Student: The target is deoxyuridine 5'-triphosphate nucleotidohydrolase from Bacillota: MTVDVTTVSDKVGDTVQYPFYATEGAAGMDLCACLEQEIVLEPGARVQVPTGIAIKMPPGVVALLFPRSGNAWRSGITLSNAVGVVDQDYIGEIKVLLTNLGDKPFPVRPGDRVAQMVFLPVLQARLNLVDELESTERGSGGFGSTGR

The starting nanobody, numbered sequentially along its chain, is: QVQLQESGGGLVQAGGSLRLSCAASGSTDSINWMGWYRQAPGKEREFVAGINDGGGTNYADSVKGRFTISRDNAKNTVYLQMNSLKPEDTAVYYCAVQVVVVTSPRSPRIEVYRYWGQGTQVTVSS

Computed backbone of the complex, before any changes:
Amino acid sequence: MTVDVTTVSDKVGDTVQYPFYATEGAAGMDLCACLEQEIVLEPGARVQVPTGIAIKMPPGVVALLFPRSGNAWRSGITLSNAVGVVDQDYIGEIKVLLTNLGDKPFPVRPGDRVAQMVFLPVLQARLNLVDELESTERGSGGFGSTGR
Amino acid sequence: QVQLQESGGGLVQAGGSLRLSCAASGSTDSINWMGWYRQAPGKEREFVAGINDGGGTNYADSVKGRFTISRDNAKNTVYLQMNSLKPEDTAVYYCAVQVVVVTSPRSPRIEVYRYWGQGTQVTVSS
């Protein structure tokens, strides 16, 4: 799948990397902080970190932004929105909404990897309001109710 | 360009209470976080409590359940209610704010500034 990318900062490709897959099996691209200088994120504070890039996806695709597990585990750094949703028609700069849930200030330096971006096929639902749902084999049985 | 003025420090016996206040003035529209740090003699400055612009609070483990942070957005003032004070809470308490400024409309960048008050002494006697 091809995703169009443009830069909105000349730092990308110089001091800040383009999004990249770190390994052959990586599910997500690492997104890097496109900053002029180091910032410090206070405990409980939130900041929108620019990435210096904008993308255009083909129809039926969404980009999801996730925290990096290392930042979350060691420092309590996550995304304010839990998961960032980049709609296919959003062509503005991708920003990572960092929050510090730890109890120590957290430095973010230019070029630091601050999130990962995963591309997924997505369906847009049309809701049909009904009075009752039709019965199924599973009914209200939940996980694995019909299998052995 | 934010100025911070702390008040409410002093001497108190162990088990007592104090309420610290910090009023912010100047260019306060971009404050997205207000909080308190403290520094005891011979130690590094450490985080105590913080409150973001949505009202979410965060506390150091050593003060949870005893200290409560709050803010009055109309007055740009943050408060620290300190209960069940211990001699270990003796320190200079510093008000801090985080300011986020978007500086370039054409290639939006952020700048994050940290402003400090001059500090107020809290002394807890045994």
């Amino acid at each position: 799948m091809t995703v169009d990318v443009t830069t909105v900062s000349d730092k990308v490709g110089d001091t800040v990397q383009y999004p990249f897959y770190a390994t052959e099996g990586a599910a997500g691209m690492d997104l890097c902080a496109c900053l002029e200088q180091e910032i410090v994120l206070e405990p409980g504070a939130r900041v929108q970190v620019p990435t210096g890039i904008a993308i255009k996806m083909p129809p039926g695709v969404v980009a999801l932004l996730f925290p990096r597990s290392g930042n979350a585990w060691r420092s309590g750094i996550t995304l304010s929105n839990a998961v960032g949703v980049v709609d296919q028609d959003y062509i503005g700069e991708i920003k990572v909404l960092l929050t510090n849930l730890g109890d120590k200030p957290f430095p973010v330096r230019p070029g630091d990897r601050v999130a990962q971006m995963v591309f997924l096929p997505v369906l847009q639902a049309r809701l049909n309001l009904v009075d009752e749902l039709e019965s199924t084999e599973r009914g209200s049985g939940g996980f694995g109710s019909t299998g052995r | 360009q934010v100025q911070l003025q702390e008040s409410g420090g002093g001497l108190v016996q162990a088990g007592g209470s104090l309420r610290l206040s910090c009023a912010a003035s100047g260019s306060t529209d971009s404050i997205n976080w207000m909080g308190w740090y403290r520094q005891a003699p011979g130690k590094e400055r450490e985080f105590v409590a913080g409150i973001n612009d949505g009202g979410g609070t965060n506390y150091a483990d050593s003060v949870k359940g005893r200290f409560t942070i709050s803010r009055d957005n109309a007055k740009n003032t943050v408060y620290l209610q300190m209960n069940s004070l211990k001699p270990e809470d003796t320190a200079v308490y510093y008000c801090a704010v985080q300011v986020v400024v978007v500086t370039s409309p054409r290639s939006p960048r952020i700048e994050v500034y940290r402003y400090w008050g001059q500090g107020t002494q809290v002394t807890v006697s045994s």

Tutor: Every structure and effect here comes from comparing computed models of the interface, not from measurement.

Student: The first round is W33I in CDR1. The tryptophan lies against target E42 and A45 and hydrogen-bonds to the P43 backbone. Is the effect on affinity enhancing, neutral or detrimental?

Tutor: Strongly detrimental, by prediction. No reliable binding pose emerges, probably because isoleucine lacks both the broad ring and its hydrogen-bond donor.

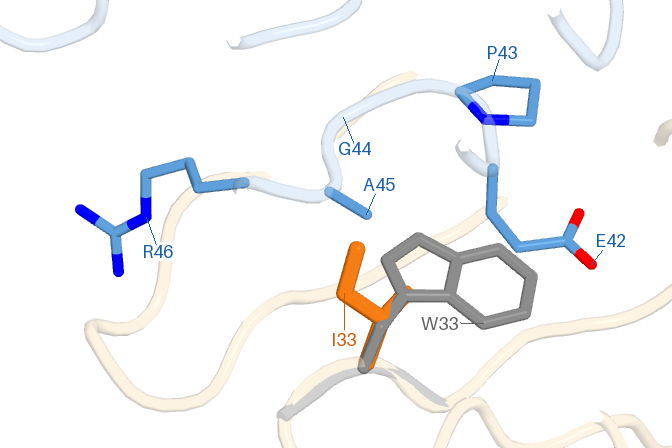
W33I overlaid on the earlier pose near target E42, P43 and A45, with the old side chain gray, the new one orange and target residues blue. Only one of the repeated predictions is pictured each time, with dashes for its possible hydrogen bonds; the discussion ignores those that don't recur across predictions.

Student: N58G, in CDR2, removes a hydrogen bond to the backbone of target G102. Which way does affinity move?

Tutor: Upward in the prediction, making this the current lead. G58 only grazes target P43 and G44. Binder F47 shifts from target D103 to P105, and binder Q98 loosens its hold on target E42. Dropping the side chain may let this target loop settle more comfortably.

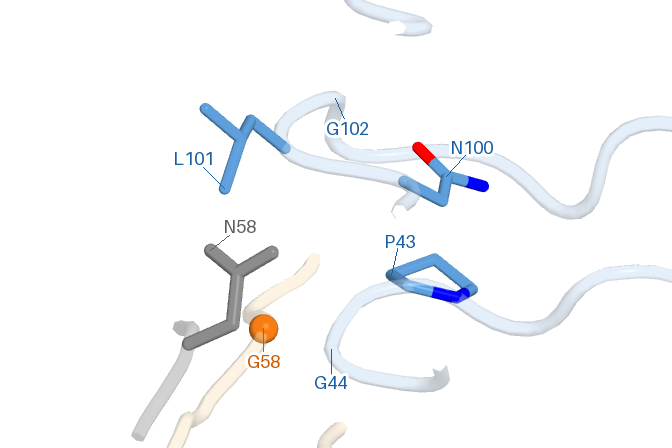
N58G beside target P43, G44 and G102.

Student: In CDR3, Q98 skims target V40, E42, A45 and V47, while I110 rests on target L35 and P50. Rate Q98E/I110Y: helps, hurts or neutral?

Tutor: It is predicted to hurt badly, leaving no trustworthy pose. Glutamate may repel target E42, or tyrosine may be too large for its site; the two cannot be separated here.

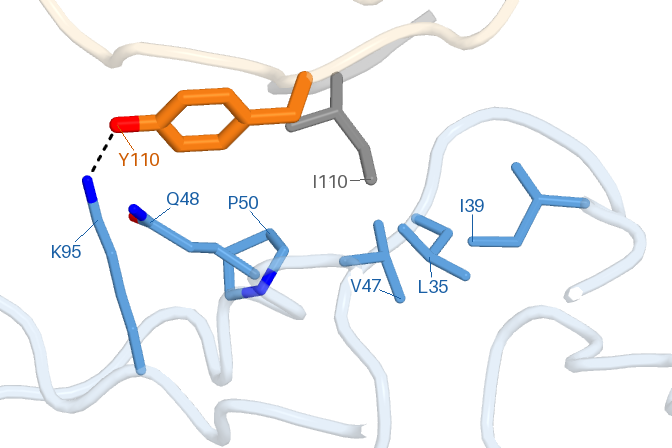
I110Y among target L35, V47 and P50.

Student: G54 in CDR2 hardly reaches target R46. Does the binder attach better after G54I?

Tutor: No, it is expected to attach about as before, so the current lead stays. Isoleucine leans on R46, but that contact apparently adds little.

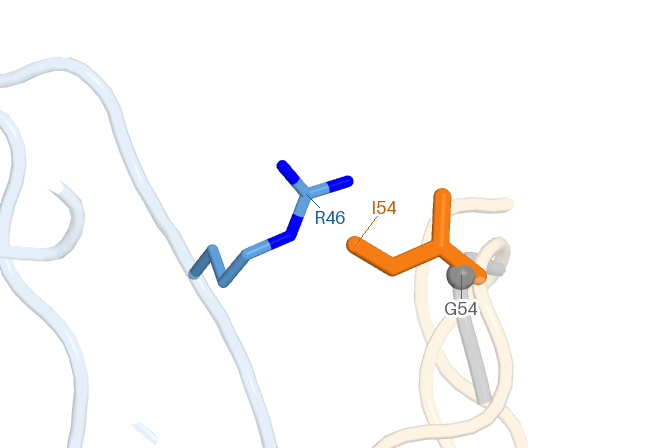
G54I next to target R46.

Student: Binder N52 hydrogen-bonds to the backbone of target G44, and binder R114 forms a salt bridge with target E42. Does N52K/R114P damage the interface?

Tutor: Yes, predicted binding suffers greatly, and the binder cannot be placed with confidence. Lysine may be too long for the hydrogen bond, while proline removes the charge and could distort CDR3.

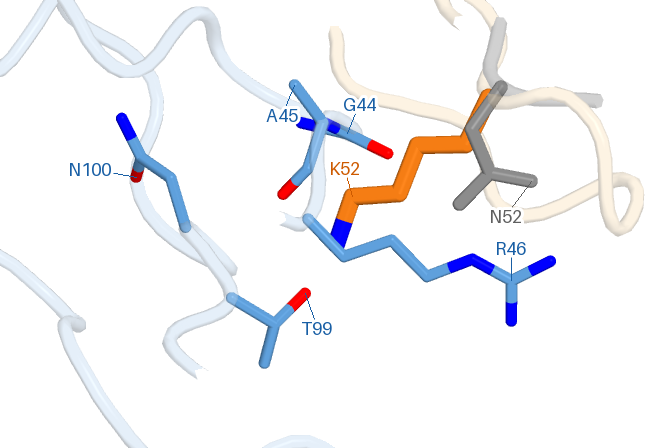
N52K overlaid on the earlier pose near target G44, A45 and R46.

Student: G54F/P108S changes the glycine near target R46 and a CDR3 proline that brushes target P50 and E93. How would you classify it?

Tutor: Detrimental in the model. F54 lies against target R46, and S108 hydrogen-bonds to target E93. These added contacts don't explain the decline.

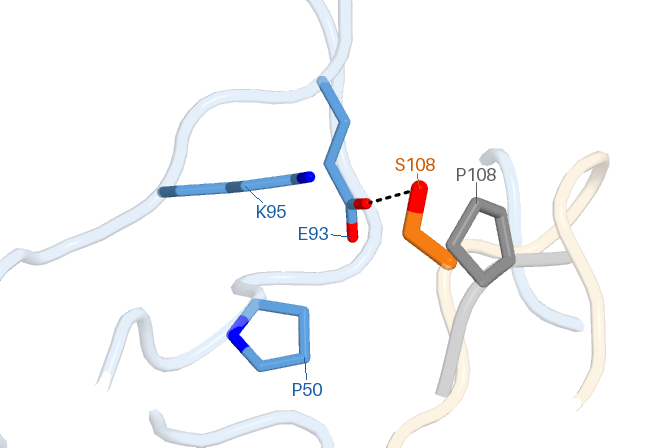
P108S with target P50, E93 and K95.

Student: G54E/V100I alters the same glycine and a CDR3 valine just touching target V47. Where does affinity go?

Tutor: Nowhere much, as computed, so neither substitution is kept. E54 meets target R46 without a salt bridge, I100 meets target V47, and binder N52 settles against target G44. The extra packing seems to bring no net benefit.

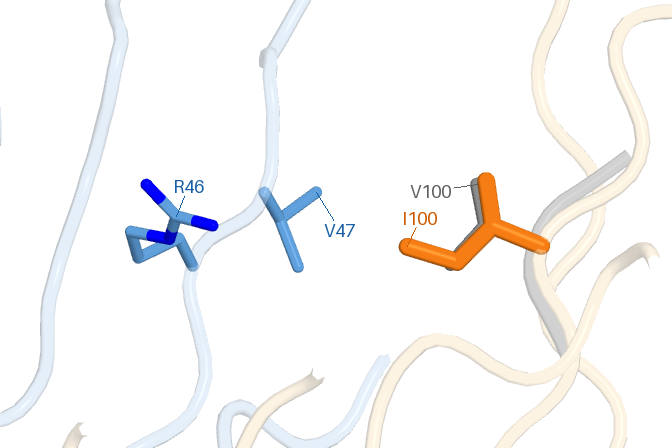
V100I beside target R46 and V47.

Student: In CDR3, S107 now only skims target V8 and S9, while R114 pairs with target E42. Does S107G/R114T help, hurt or do neither?

Tutor: It helps, by prediction, and becomes the current lead. Neither new residue keeps a steady target contact, but binder Q98 gains a hydrogen bond to the backbone of target V40. The loop may sit better, though neither substitution can be credited alone.

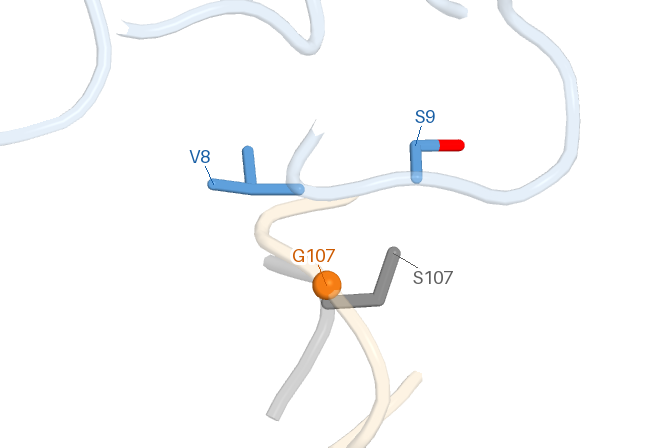
S107G near target V8 and S9.

Student: G58T/G107V replaces two binder glycines, the first grazing target P43 and G44, the second without a lasting contact. Is attachment better?

Tutor: No, the modelled binder attaches less well. T58 presses on target P43, V107 brushes target V8, and binder F47 moves from target P105 back to D103. That reversal suggests position 58 needs room, though valine may also contribute.

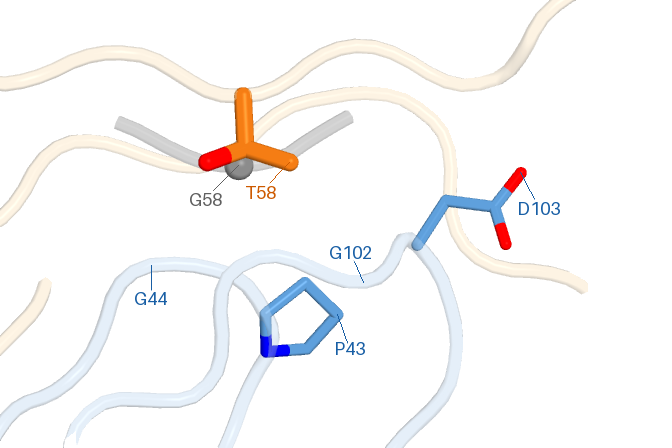
G58T beside target P43, G44 and D103.

Student: Binder Y59 lightly touches target D103, and binder P108 now has no stable partner. Does Y59W/P108R harm the interface?

Tutor: Yes, binding is predicted to suffer severely. W59 still only grazes D103. R108 lies against target V8, hydrogen-bonds to its backbone and forms a salt bridge with target E93, while binder F47 loses target P105. Either bulky residue might shift the binder, but the contacts hardly explain so large a drop.

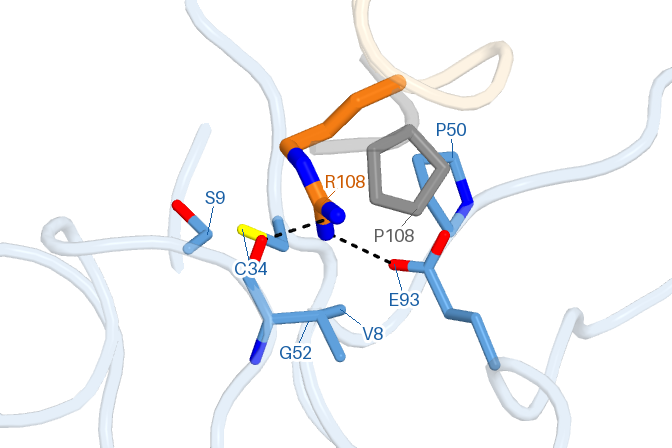
P108R among target V8, P50 and E93.

Student: I110A shortens the CDR3 side chain resting on target L35 and P50. Enhancing, neutral or detrimental?

Tutor: Highly detrimental in the prediction, with no dependable pose. Alanine is probably too small to cover this hydrophobic patch, which suggests I110 is an anchor.

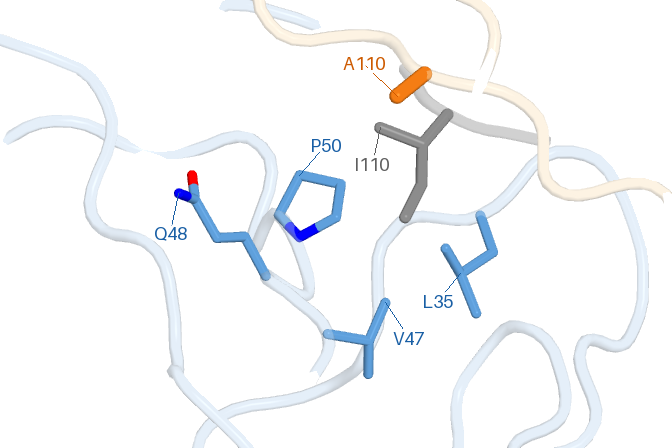
I110A facing target L35 and P50.

Student: P108S/E111V changes two CDR3 residues that have no consistent target contact. Which direction does affinity take?

Tutor: Upward, as modelled, and this becomes the current lead. S108 sits against target P50 and hydrogen-bonds to E93 and K95, with another bond from its backbone to E93. V111 just reaches target Q37. The serine's network is a plausible cause, but P108S also appeared in a losing pair with G54F, so removing the charge at 111 may matter too.

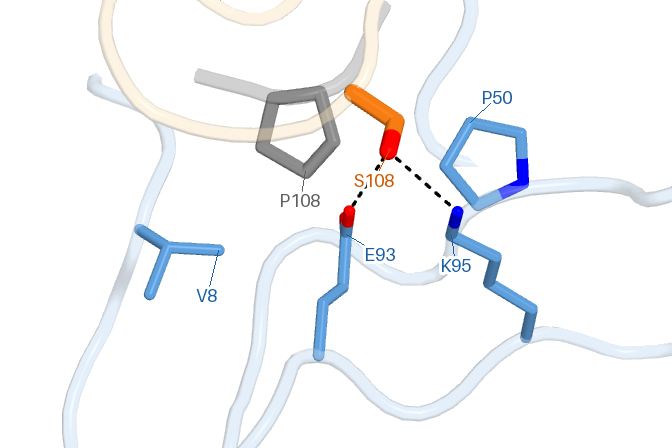
P108S with target V8, P50, E93 and K95.

Student: W33L replaces the binder tryptophan that contacts target E42, P43 and A45. How do you rate it?

Tutor: It hurts predicted binding greatly, and no convincing pose remains. Leucine fares like isoleucine, so hydrophobicity alone seems insufficient here.

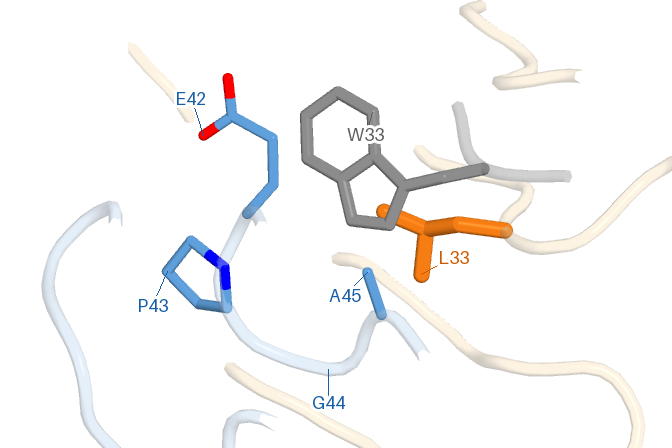
W33L by target E42, P43 and A45.

Student: G50 in CDR2 is in faint contact with target P43, as R106 in CDR3 is with target V8. Does G50F/R106K improve attachment?

Tutor: No, it is expected to attach far less well. F50 presses on target P43 and G44, K106 has no steady partner, and binder R109 gains a salt bridge to target D10. However, binder N32 and N52 lose their hydrogen bonds to the target backbone, and binder F47 loses target P105. The new ring probably wedges the surfaces apart.

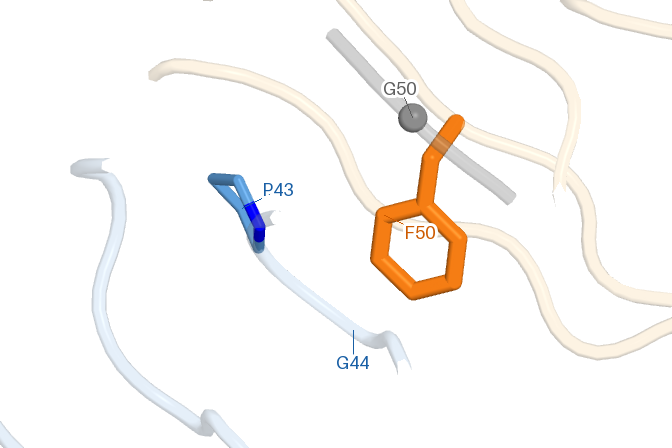
G50F against target P43 and G44.

Student: Binder G58 skims target P43 and G44, and binder V100 now lacks a regular contact. Does G58N/V100I damage the interface?

Tutor: Yes, computed binding suffers. N58 lies against those two residues and regains its bond to target G102, and I100 meets target V47. But binder F47 loses target P105, and binder S108 loses its backbone bond to target E93. Given the earlier gain from N58G, asparagine is the likelier cause.

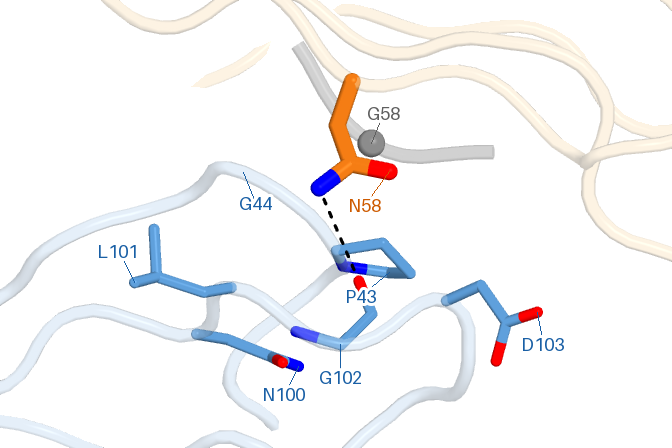
G58N near target P43, G44 and G102.

Student: G54R replaces the binder glycine at the edge of target R46. How do you classify its effect?

Tutor: Detrimental, by prediction. The new arginine lies against R46, bringing two positive charges together. Repulsion is plausible, since uncharged isoleucine was tolerated.

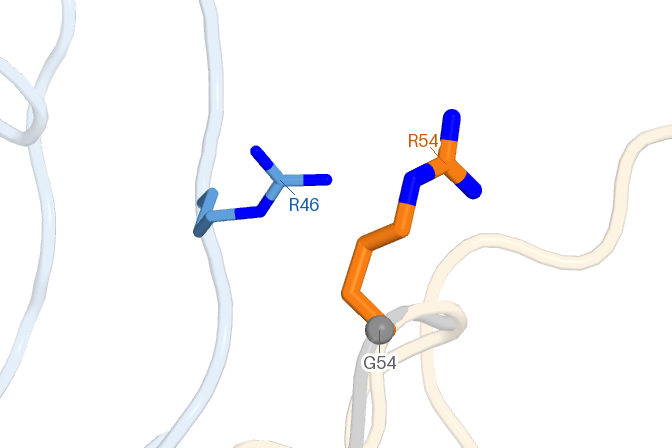
G54R alongside target R46.

Student: S108R replaces the binder serine that sits on target P50 and bonds to E93 and K95. Which way does affinity move?

Tutor: Sharply downward in the model. Arginine reaches toward target V8 and S9 instead, hydrogen-bonding to the V8 backbone. It is probably too long for the serine's niche.

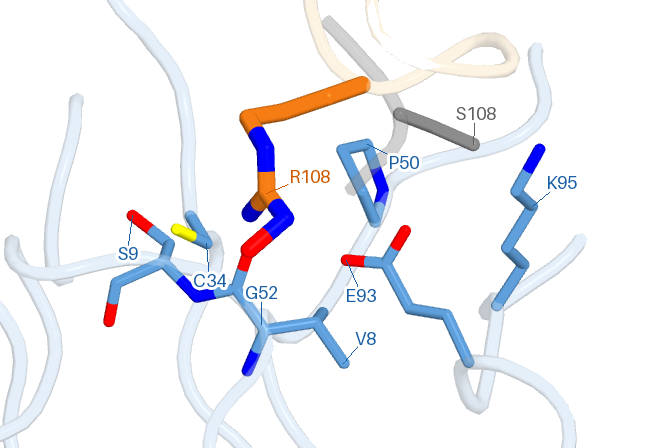
S108R among target V8, S9, P50, E93 and K95.

Student: Which design comes out best overall?

Tutor: The one carrying N58G/S107G/P108S/E111V/R114T. It is predicted to bind far better than the start, with a confidently modelled interface: QVQLQESGGGLVQAGGSLRLSCAASGSTDSINWMGWYRQAPGKEREFVAGINDGGGTGYADSVKGRFTISRDNAKNTVYLQMNSLKPEDTAVYYCAVQVVVVTSPRGSRIVVYTYWGQGTQVTVSS

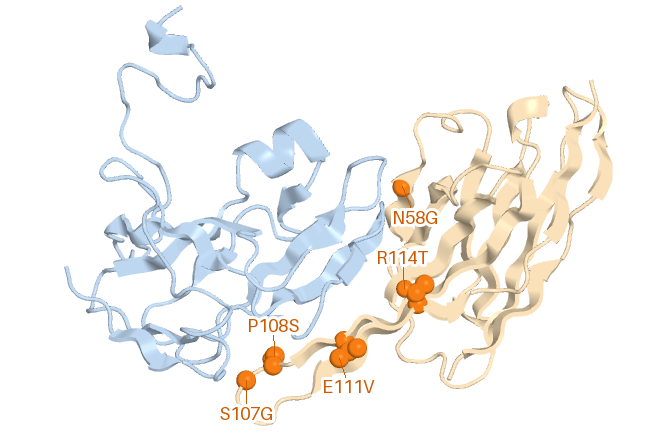
The final complex, with the target pale blue, the binder pale orange and the side chains that differ from the start as orange spheres.

Student: What does this target want from a binder?

Tutor: The predictions favor a close fit around the target stretch from E42 to R46. Tryptophan at binder 33 is central, offering a broad ring and a hydrogen bond. Around it, binder Y37 bonds to target E42, binder F47 covers target P43 and P105, and binder D53 pairs with target R46. The amides of binder N32, N52 and Q98 bond to the target backbone, although none of these surrounding residues was changed alone.

In CDR3, they favor a medium-sized hydrophobic residue, I110, on target L35 and P50, and a small polar one, S108, by target E93 and K95. Binder V112 on target I39 and binder R109 paired with target E36 complete this surface.

They also favor leaving room, with glycine at binder 58 and probably at 50. They disfavor isoleucine or leucine at 33, shrinking 110, and arginine at 54 or 108. Added contacts alone are a poor guide, since several variants gain them while predicted binding stays level or falls.